The target is a YprB ribonuclease H-like domain-containing protein from the Patescibacteria group, possibly a single domain of it, and the binder is a 63-residue minibinder. All structures and binding effects here are predicted by computation, not measured in a laboratory.

Target sequence: MAGKEVVLDIETANTFQEVGAYDHSKLVISVIGCYFYETDEYKAYETHELADLWPRLERCDRIIGYNTKGFDLPVMNNYYPGNFLTFSNLDIMEEIERSLGHRLKLDDVASACLGYGKTGHGLQAVEWWKQGKKDEVKKYCLDDVRVTKELYEYGLKYQALAYADRLGGRKGIPVDFVHKAAEKATINLTMPF

Starting design: MDELVKELLQKLKDNGYDYSESDVRSFFSQNGVAEKTFEQFGDEDEAKDMLFHFAIEYIENMN

Computed backbone of the complex, before any changes:
């Protein structure tokens, strides 16, 4: 385990459909959930607490998530003067797509690898936030962080993930989640999302 | 509606999204989502582009 990695997931207070545009700058963060390997700690941050989060992310060795490059990081950039996409990142969905040639839903991969899936969904978290049910949103967010963390550890252990194809067969997805020495710089490929 | 579902499903597949017809039909089951989007975006191609992005968001957050 790299001792300073952080697993994160965000929840938003609105959706692209609600704002009528595919524009990350119009989304509002409700919660950022994190798991910090350095301290073995789960923590959820609201937007007024993000100043406490940013230094921890700046010091981390790598940000780990699921579709974070396509969603979480662009939205987080609305609140940060820098660009989280320049940080060292492991995006598990990106690694799946690189290996398999297409994307998979987190729940599908988690079910096949871990034997359980998600118990809630992001639209329910948006509704909970609108109702003032902040504790429910934080719990949901941290559950997704835990699933992502366990999926990361699965991929480290087996050098593969798994999924069930449309024919019901269990398929392996070779991955390499081992952290390389390029801690502060990445070479980004242009992606159509 | 069936034509729209098949068109969106093909666009999703072409862009690396392995969704089922059931997933796409679930998105379109939202009250008037297609009609509202075509009304909001007068250009047919723009409306279809928005439906593509809205569908990805919906499907990823519902399952």
């Amino acid at each position: 385990m790299a001792g300073k990695e952080v697993v994160l997931d965000i929840e938003t207070a609105n959706t692209f459909q609600e704002v009528g545009a595919y524009d990350h700058s119009k989304l509002v963060i409700s919660v950022i959930g994190c798991y910090f390997y350095e301290t073995d700690e789960y923590k959820a941050y609201e937007t007024h607490e993000l100043a406490d989060l940013w230094p921890r992310l700046e010091r981390c060795d790598r940000i780990i998530g699921y579709n974070t490059k396509g969603f979480d990081l662009p939205v987080m950039n609305n609140y940060y003067p820098g660009n989280f996409l320049t940080f060292s990142n492991l995006d598990i969905m990106e690694e799946i797509e690189r290996s398999l040639g297409h994307r998979l839903k987190l729940d599908d991969v988690a079910s096949a690898c871990l034997g359980y899936g998600k118990t809630g969904h992001g639209l329910q978290a948006v509704e909970w936030w609108k109702q003032g049910k902040k504790d429910e949103v934080k719990k949901y967010c941290l559950d997704d962080v835990r699933v992502t963390k366990e999926l990361y550890e699965y991929g480290l252990k087996y050098q593969a993930l798994a999924y069930a194809d449309r024919l019901g067969g269990r398929k392996g997805i070779p991955v390499d989640f081992v952290h390389k020495a390029a801690e502060k710089a990445t070479i980004n490929l242009t992606m159509p999302f | 509606m069936d034509e729209l579902v098949k068109e969106l499903l093909q666009k999703l597949k072409d862009n690396g999204y392995d969704y089922s017809e059931s997933d796409v039909r679930s998105f379109f089951s939202q009250n008037g989502v297609a009609e509202k989007t075509f009304e909001q975006f007068g250009d047919e191609d723009e409306a279809k582009d928005m439906l593509f992005h809205f569908a990805i968001e919906y499907i990823e957050n519902m399952n």

The binder's fourth helix lies against target T15, F16, Q17, G20, A21, Y22, G122 and L123. Its loop from G16 to Y19 meets target H102, R103, K105 and R166. Nearby, binder D23 forms a salt bridge with target K105, and binder Q30 hydrogen-bonds to target Q17. Every mutation is in the binder, and the starting design is the first running best.

Problem. Binder Y17 packs and hydrogen-bonds with target R103, while F27 grazes target Q17 and Q30 hydrogen-bonds to it. Do Y17R, F27L and Q30R push predicted affinity up or down?

Solution. Neither, it seems, so the starting design stays. R17 still packs on target R103, but brings like charges together. L27 and R30 make no steady contact, while binder K36 and Q40 engage target Q17, perhaps compensating.

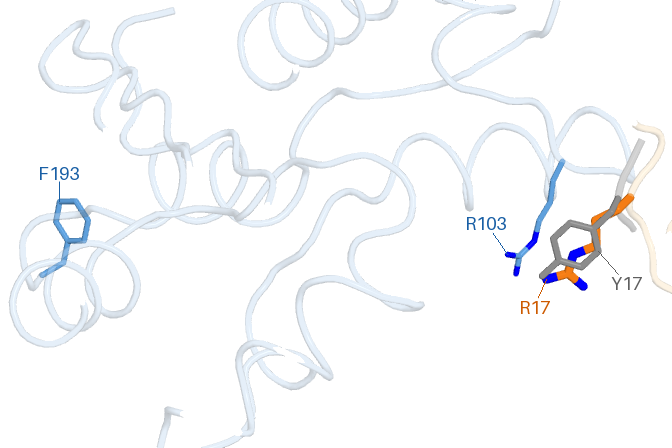
Y17R with target R103 and F193, showing the old side chain in gray, the new in orange and target residues in blue. The close-ups each come from a single predicted structure, whose polar contacts are dashed; a bond that most other predictions lack is treated as absent in the text.

Problem. Binder F54 packs on target F16, Q17, G20 and A21. After F54Y, does predicted binding go down?

Solution. No, it stays about level, and the mutation is not kept. Y54 holds only target F16 and Q17, while binder M50 picks up A21. The added hydroxyl seems tolerated without being useful.

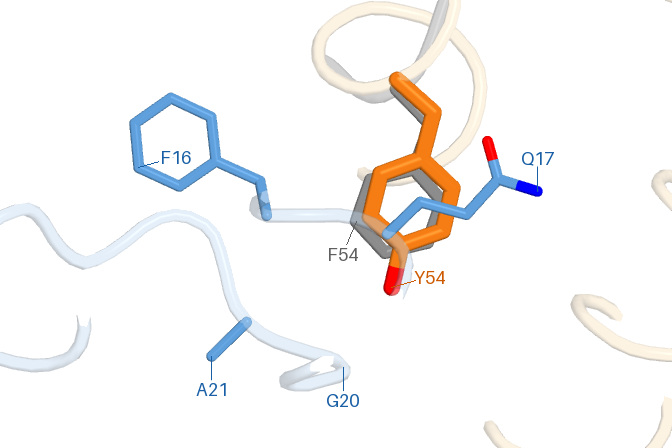
F54Y with target F16, Q17, G20 and A21.

Problem. Binder Y19 packs on target K105, and its backbone hydrogen-bonds to target R166. Is Y19L a predicted improvement or regression?

Solution. A regression. L19 keeps the backbone bond but loses target K105, probably because leucine cannot cover the lysine's hydrocarbon stem as a ring does.

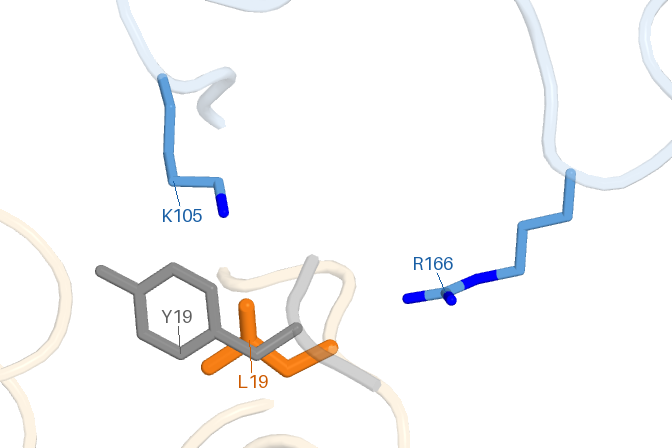
Y19L with target K105 and R166.

Problem. Binder Q40 brushes target G20, N61 packs on target G122 and L123 with a backbone bond to G122, and N63 packs on target K105. Which way do Q40K, N61K and N63Y move predicted affinity?

Solution. Up, and all three enter the running best. K40 packs on target G20, K61 adds target T15 to the old contacts, and Y63 stays on target K105. Larger side chains may bury more surface, though no single mutation can take the credit.

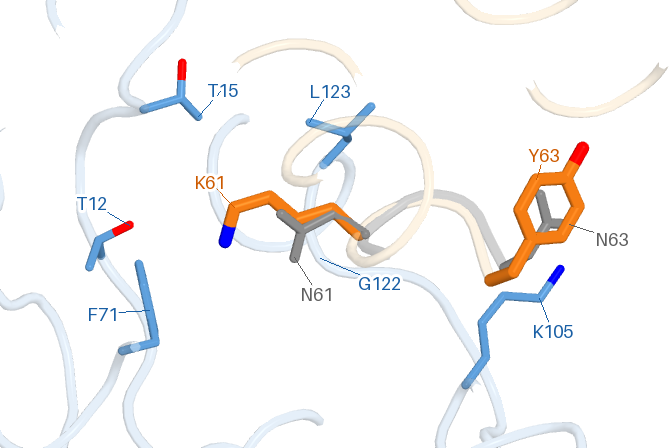
N61K and N63Y with target T12, T15, F71, K105, G122 and L123.

Problem. Binder N15 has no steady contact, S20 skims target R166, and K61 packs on target T15, G122 and L123. Does predicted binding fall after N15F, S20R and K61E?

Solution. Yes, it falls. F15 only grazes target E97, R20 sits near the likewise positive target R166, and E61 loses target T15. Repulsion is a plausible contributor, but the effects cannot be separated.

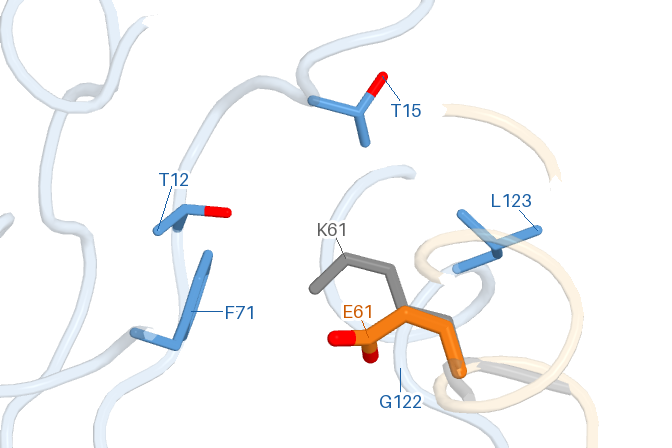
K61E with target T12, T15, F71, G122 and L123.

Problem. Binder K13 has no steady contact, G16 shares a backbone hydrogen bond with target R103, and M62 packs on target L123. Is the K13E, G16S, M62T variant predicted to improve or regress?

Solution. It improves and becomes the running best. E13 makes no steady contact, T62 only brushes target H121 and L123, and S16 keeps its backbone bond while packing on target H102. Binder D18 gains a backbone bond with target R103, and D18 and Y19 now pack on target L104. The loop appears better seated, though which mutation causes this is unresolved.

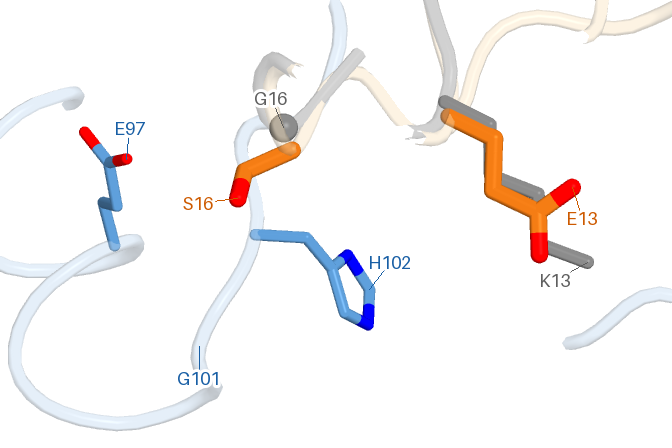
G16S and K13E with target E97, G101 and H102.

Problem. Binder E57 packs on target T15 and F16 and hydrogen-bonds to the backbone of target F16 and Q17. Would you expect E57L to raise or lower affinity?

Solution. It lowers predicted affinity sharply. L57 packs on target F16 and Y22 but cannot accept hydrogen bonds. Binder Y17 and Q30 also lose their bonds, and new contacts, including a salt bridge from binder E60 to target R103, do not make up the difference. The glutamate probably anchors the helix.

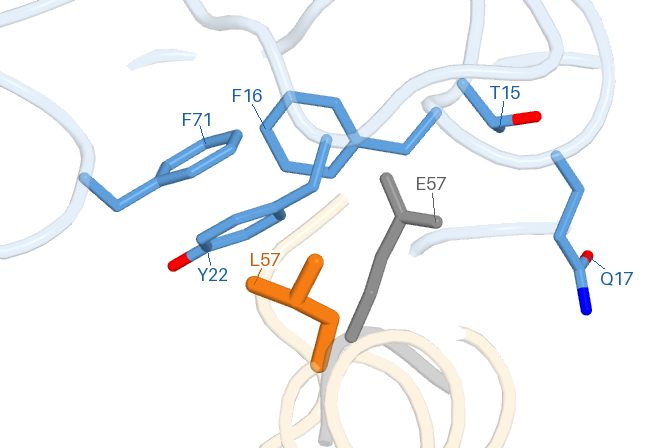
E57L with target T15, F16, Q17, Y22 and F71.

Problem. Binder E57 again starts out bonded to the backbone of target F16 and Q17. After E57R, does predicted binding weaken?

Solution. Yes, greatly. R57 packs on target F16 and F71 without those bonds. Binder K61 gains a salt bridge with target E11, but I59 and Y63 leave target K105. Arginine donates hydrogen bonds, whereas both substitutions suggest this site needs an acceptor.

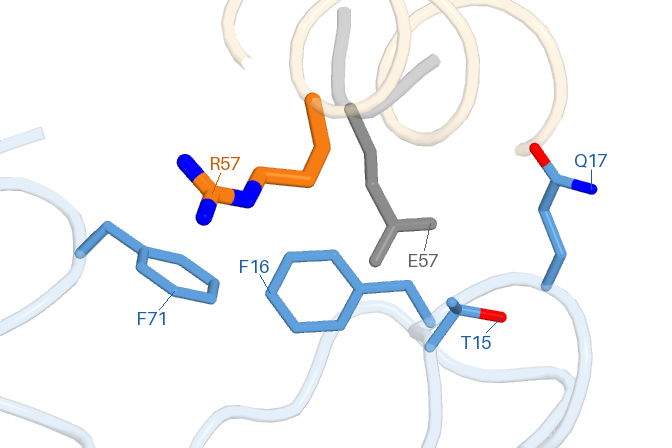
E57R with target T15, F16, Q17 and F71.

Problem. Binder F27 makes only glancing contact with target Q17. For predicted binding, is F27W a step forward or back?

Solution. A step back. W27 hydrogen-bonds to target Q17, but binder Q30 stops doing so, and the backbone of binder K61 gains a bond to target Y140. These contacts do not clearly explain the decline; the larger ring may crowd its neighbours.

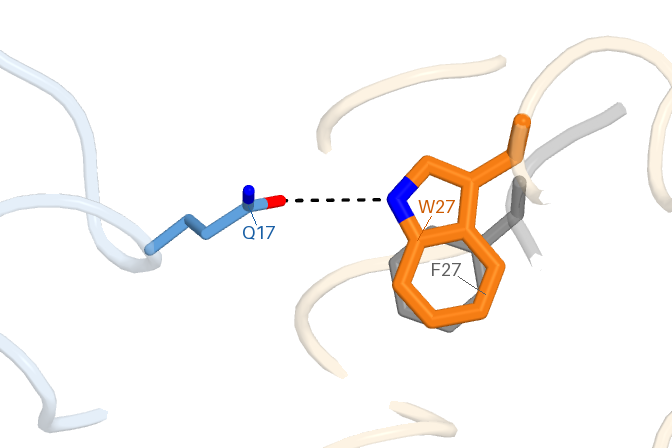
F27W with target Q17.

Problem. Binder Y19 packs on target L104 and K105, K40 on target G20, and K61 on target G122 and L123. Do Y19W, K40V and K61R send predicted affinity up or down?

Solution. Far down. W19 keeps target K105 and bonds through its backbone to R166, but both it and binder D18 lose target L104. V40 has no steady contact. R61 reaches target T12 and F71, apparently too little to offset the losses.

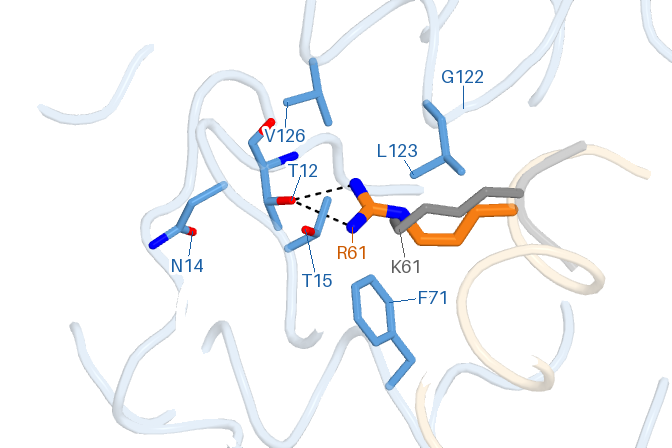
K61R with target T12, T15, F71, G122 and L123.

Problem. Binder E57 bonds to the backbone of target F16 and Q17, Y58 packs on target L123, and E60 hydrogen-bonds to target N67. Does predicted binding drop with E57F, Y58F and E60M?

Solution. Yes, steeply. The model cannot place this binder reliably, so no new contacts can be described. Losing E57 is the leading suspect, given the single mutations there.

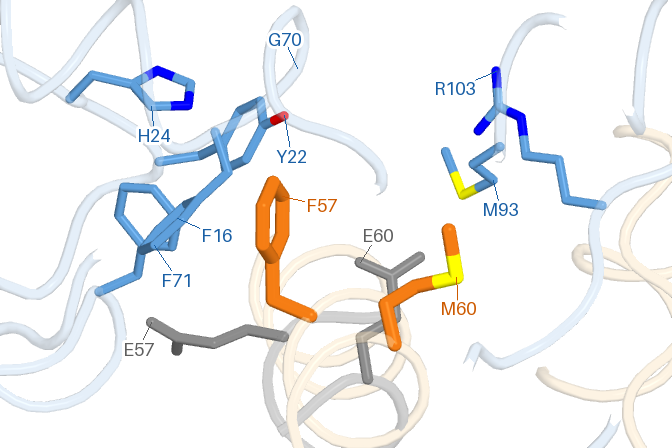
E57F and E60M with target F16, Y22, F71, M93 and R103.

Problem. Binder F27 and F41 lightly touch target Q17 and G20, respectively. Y63 packs on target K105 and shares a backbone bond with target D107. Are F27A, F41L and Y63R together a predicted improvement or regression?

Solution. A large regression, again without a trustworthy bound position. Shrinking two phenylalanines might loosen the binder's fold, and arginine might clash electrostatically with target K105, but both are conjectures.

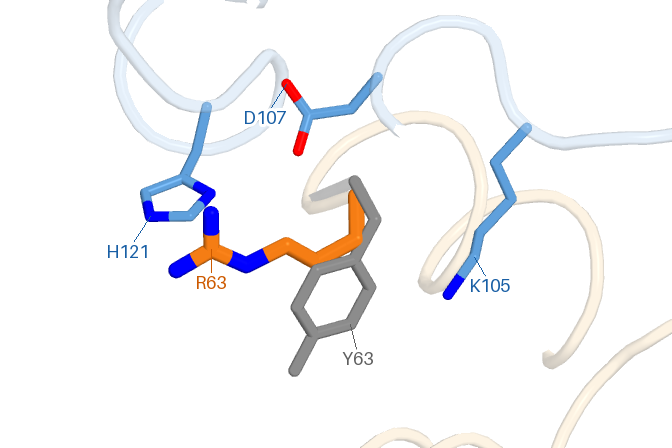
Y63R with target K105, D107 and H121.

Problem. Binder Y58 packs on target L123. Does Y58F alone nudge predicted affinity up or down?

Solution. Clearly up, making this the running best. F58 still packs on target L123, and the backbone of binder K61 gains a bond to target Y140. That bond also appears with F27W, so it is an incomplete explanation. A ring without a hydroxyl probably suits the nonpolar leucine better.

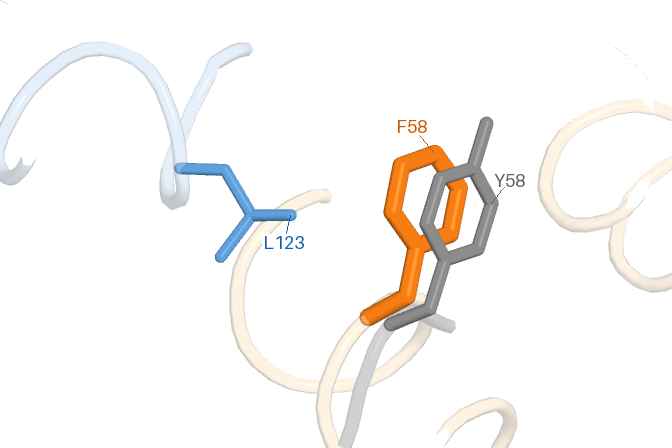
Y58F with target L123.

Problem. Binder L12, in the first helix, makes no steady target contact. After L12F, does predicted binding decline?

Solution. Yes, by a wide margin. F12 has no steady contact either. Binder N15 gains a backbone bond to target R103, but D18 loses its own, Y19 leaves target L104, and D23 stops packing on target K105. The extra bulk may disturb the binder's interior and shift the loop.

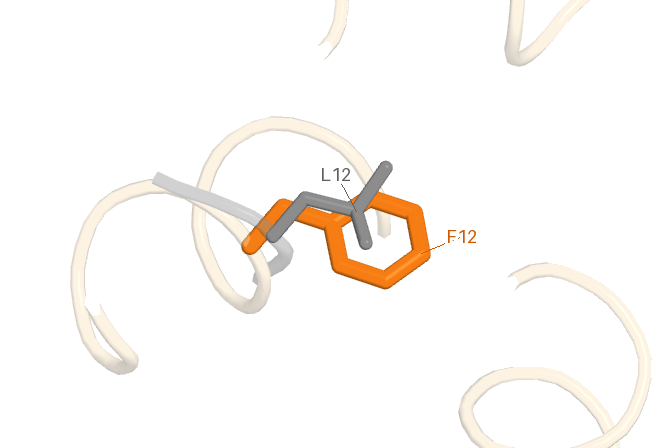
L12F, with no target residue close enough to be drawn.

Problem. Binder Y19 packs on target L104 and K105, F41 grazes target G20, and H53 packs on target Y22. Is the Y19D, F41L, H53Y variant expected to bind better or worse?

Solution. Much worse, by prediction. Y53 keeps target Y22, L41 has no steady contact, and D19 trades target L104 and K105 for R166. Despite new contacts elsewhere, binder D18 loses its backbone bond with target R103. The missing ring at position 19 probably contributes, as with Y19L.

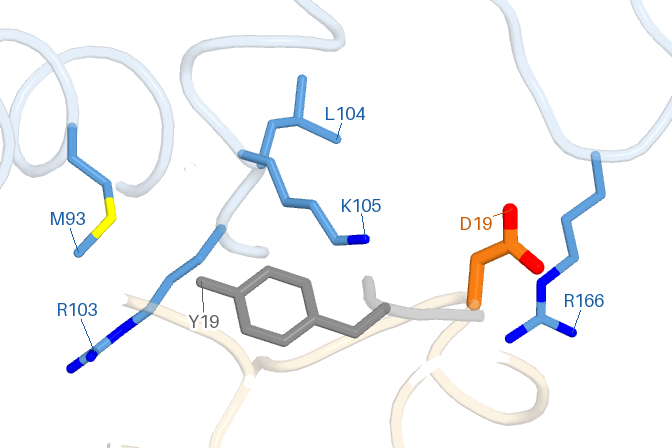
Y19D with target R103, L104, K105 and R166.

Problem. Binder F58 and K61 pack on target L123, K61's backbone bonds to target K118, G122 and Y140, and Y63 meets target K105 and D107. Which way do F58V, K61W and Y63K push predicted affinity?

Solution. Strongly down. V58 keeps target L123, but W61 retains only target G122. K63 moves to target Y66 and forms salt bridges with target D9 and D72, while binder D18 and Y19 lose target L104. The new charge pairs seem a poor exchange for the original packing.

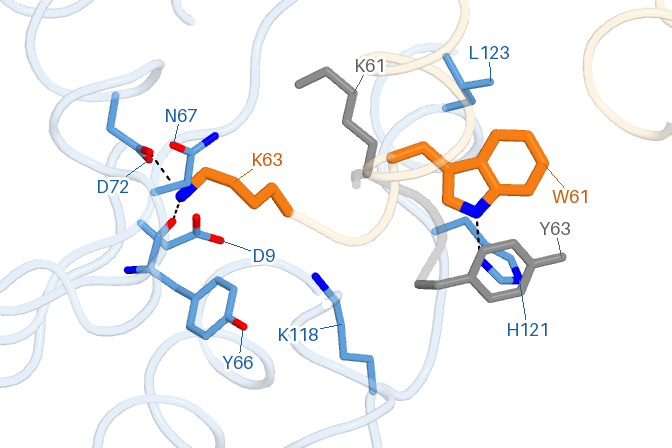
K61W and Y63K with target D9, Y66, D72, K118 and L123.

Problem. Binder D23 forms a salt bridge with target K105, I59 packs on that lysine, and E60 hydrogen-bonds to target N67 and K118. Does predicted binding go down after D23K, I59V and E60D?

Solution. Yes, a long way. K23 loses steady contact, V59 swaps packing for a backbone bond to target K105, and D60 merely brushes it. Binder D18 also loses target H102, R103 and L104. Reversing the charge beside target K105 is a likely, though not isolated, cause.

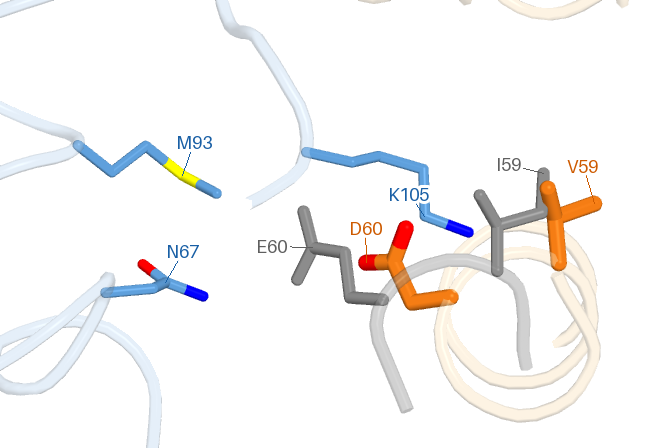
E60D and I59V with target N67, M93 and K105.

Problem. Binder Y19 packs on target L104 and K105, F58 on target L123, and Y63 on target K105. Do Y19F, F58M and Y63R amount to a predicted improvement or regression?

Solution. A large regression. M58 keeps target L123, but F19 loses target L104, and R63 leaves target K105 for Y66, L106, K118 and Y140. Binder Y17 also loses its hydrogen bond to target R103. Weaker packing around target L104 and K105 may be responsible.

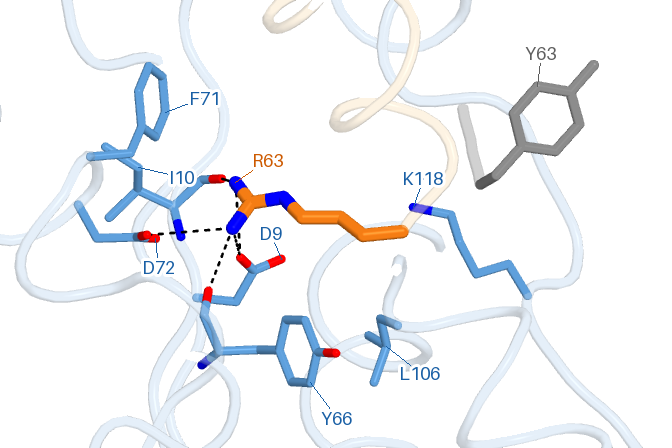
Y63R with target D9, Y66, D72, L106 and K118.

The overall best is the variant completed by Y58F, which also carries K13E, G16S, Q40K, N61K, M62T and N63Y. It is predicted to bind far better than the starting design, with a confidently modelled interface.

Final design: MDELVKELLQKLEDNSYDYSESDVRSFFSQNGVAEKTFEKFGDEDEAKDMLFHFAIEFIEKTY

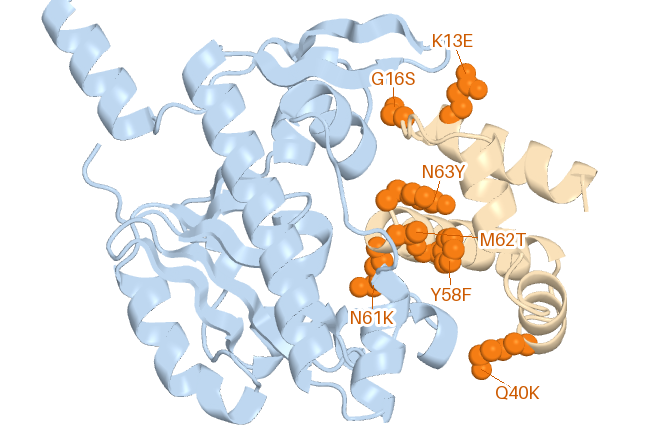
The final complex, with the target in pale blue, the binder in pale orange and side chains that differ from the start as orange spheres.

For this target, the predictions favor glutamate at binder position 57, accepting hydrogen bonds from the backbone of target F16 and Q17, with an aromatic ring at 54 packing alongside. They prefer phenylalanine to tyrosine at 58, against target L123, and favor a binder loop at 16 to 19 lying closely along target H102 to K105, with tyrosine at 19.

With less certainty, since the evidence comes from grouped mutations, they favor serine at 16, lysine at 40 and 61, and aspartate at 23 and tyrosine at 63 beside target K105. They argue against replacing E57, enlarging L12 or F27, putting positive charges near target K105 or R166, and gaining new contacts at the expense of the loop's fit.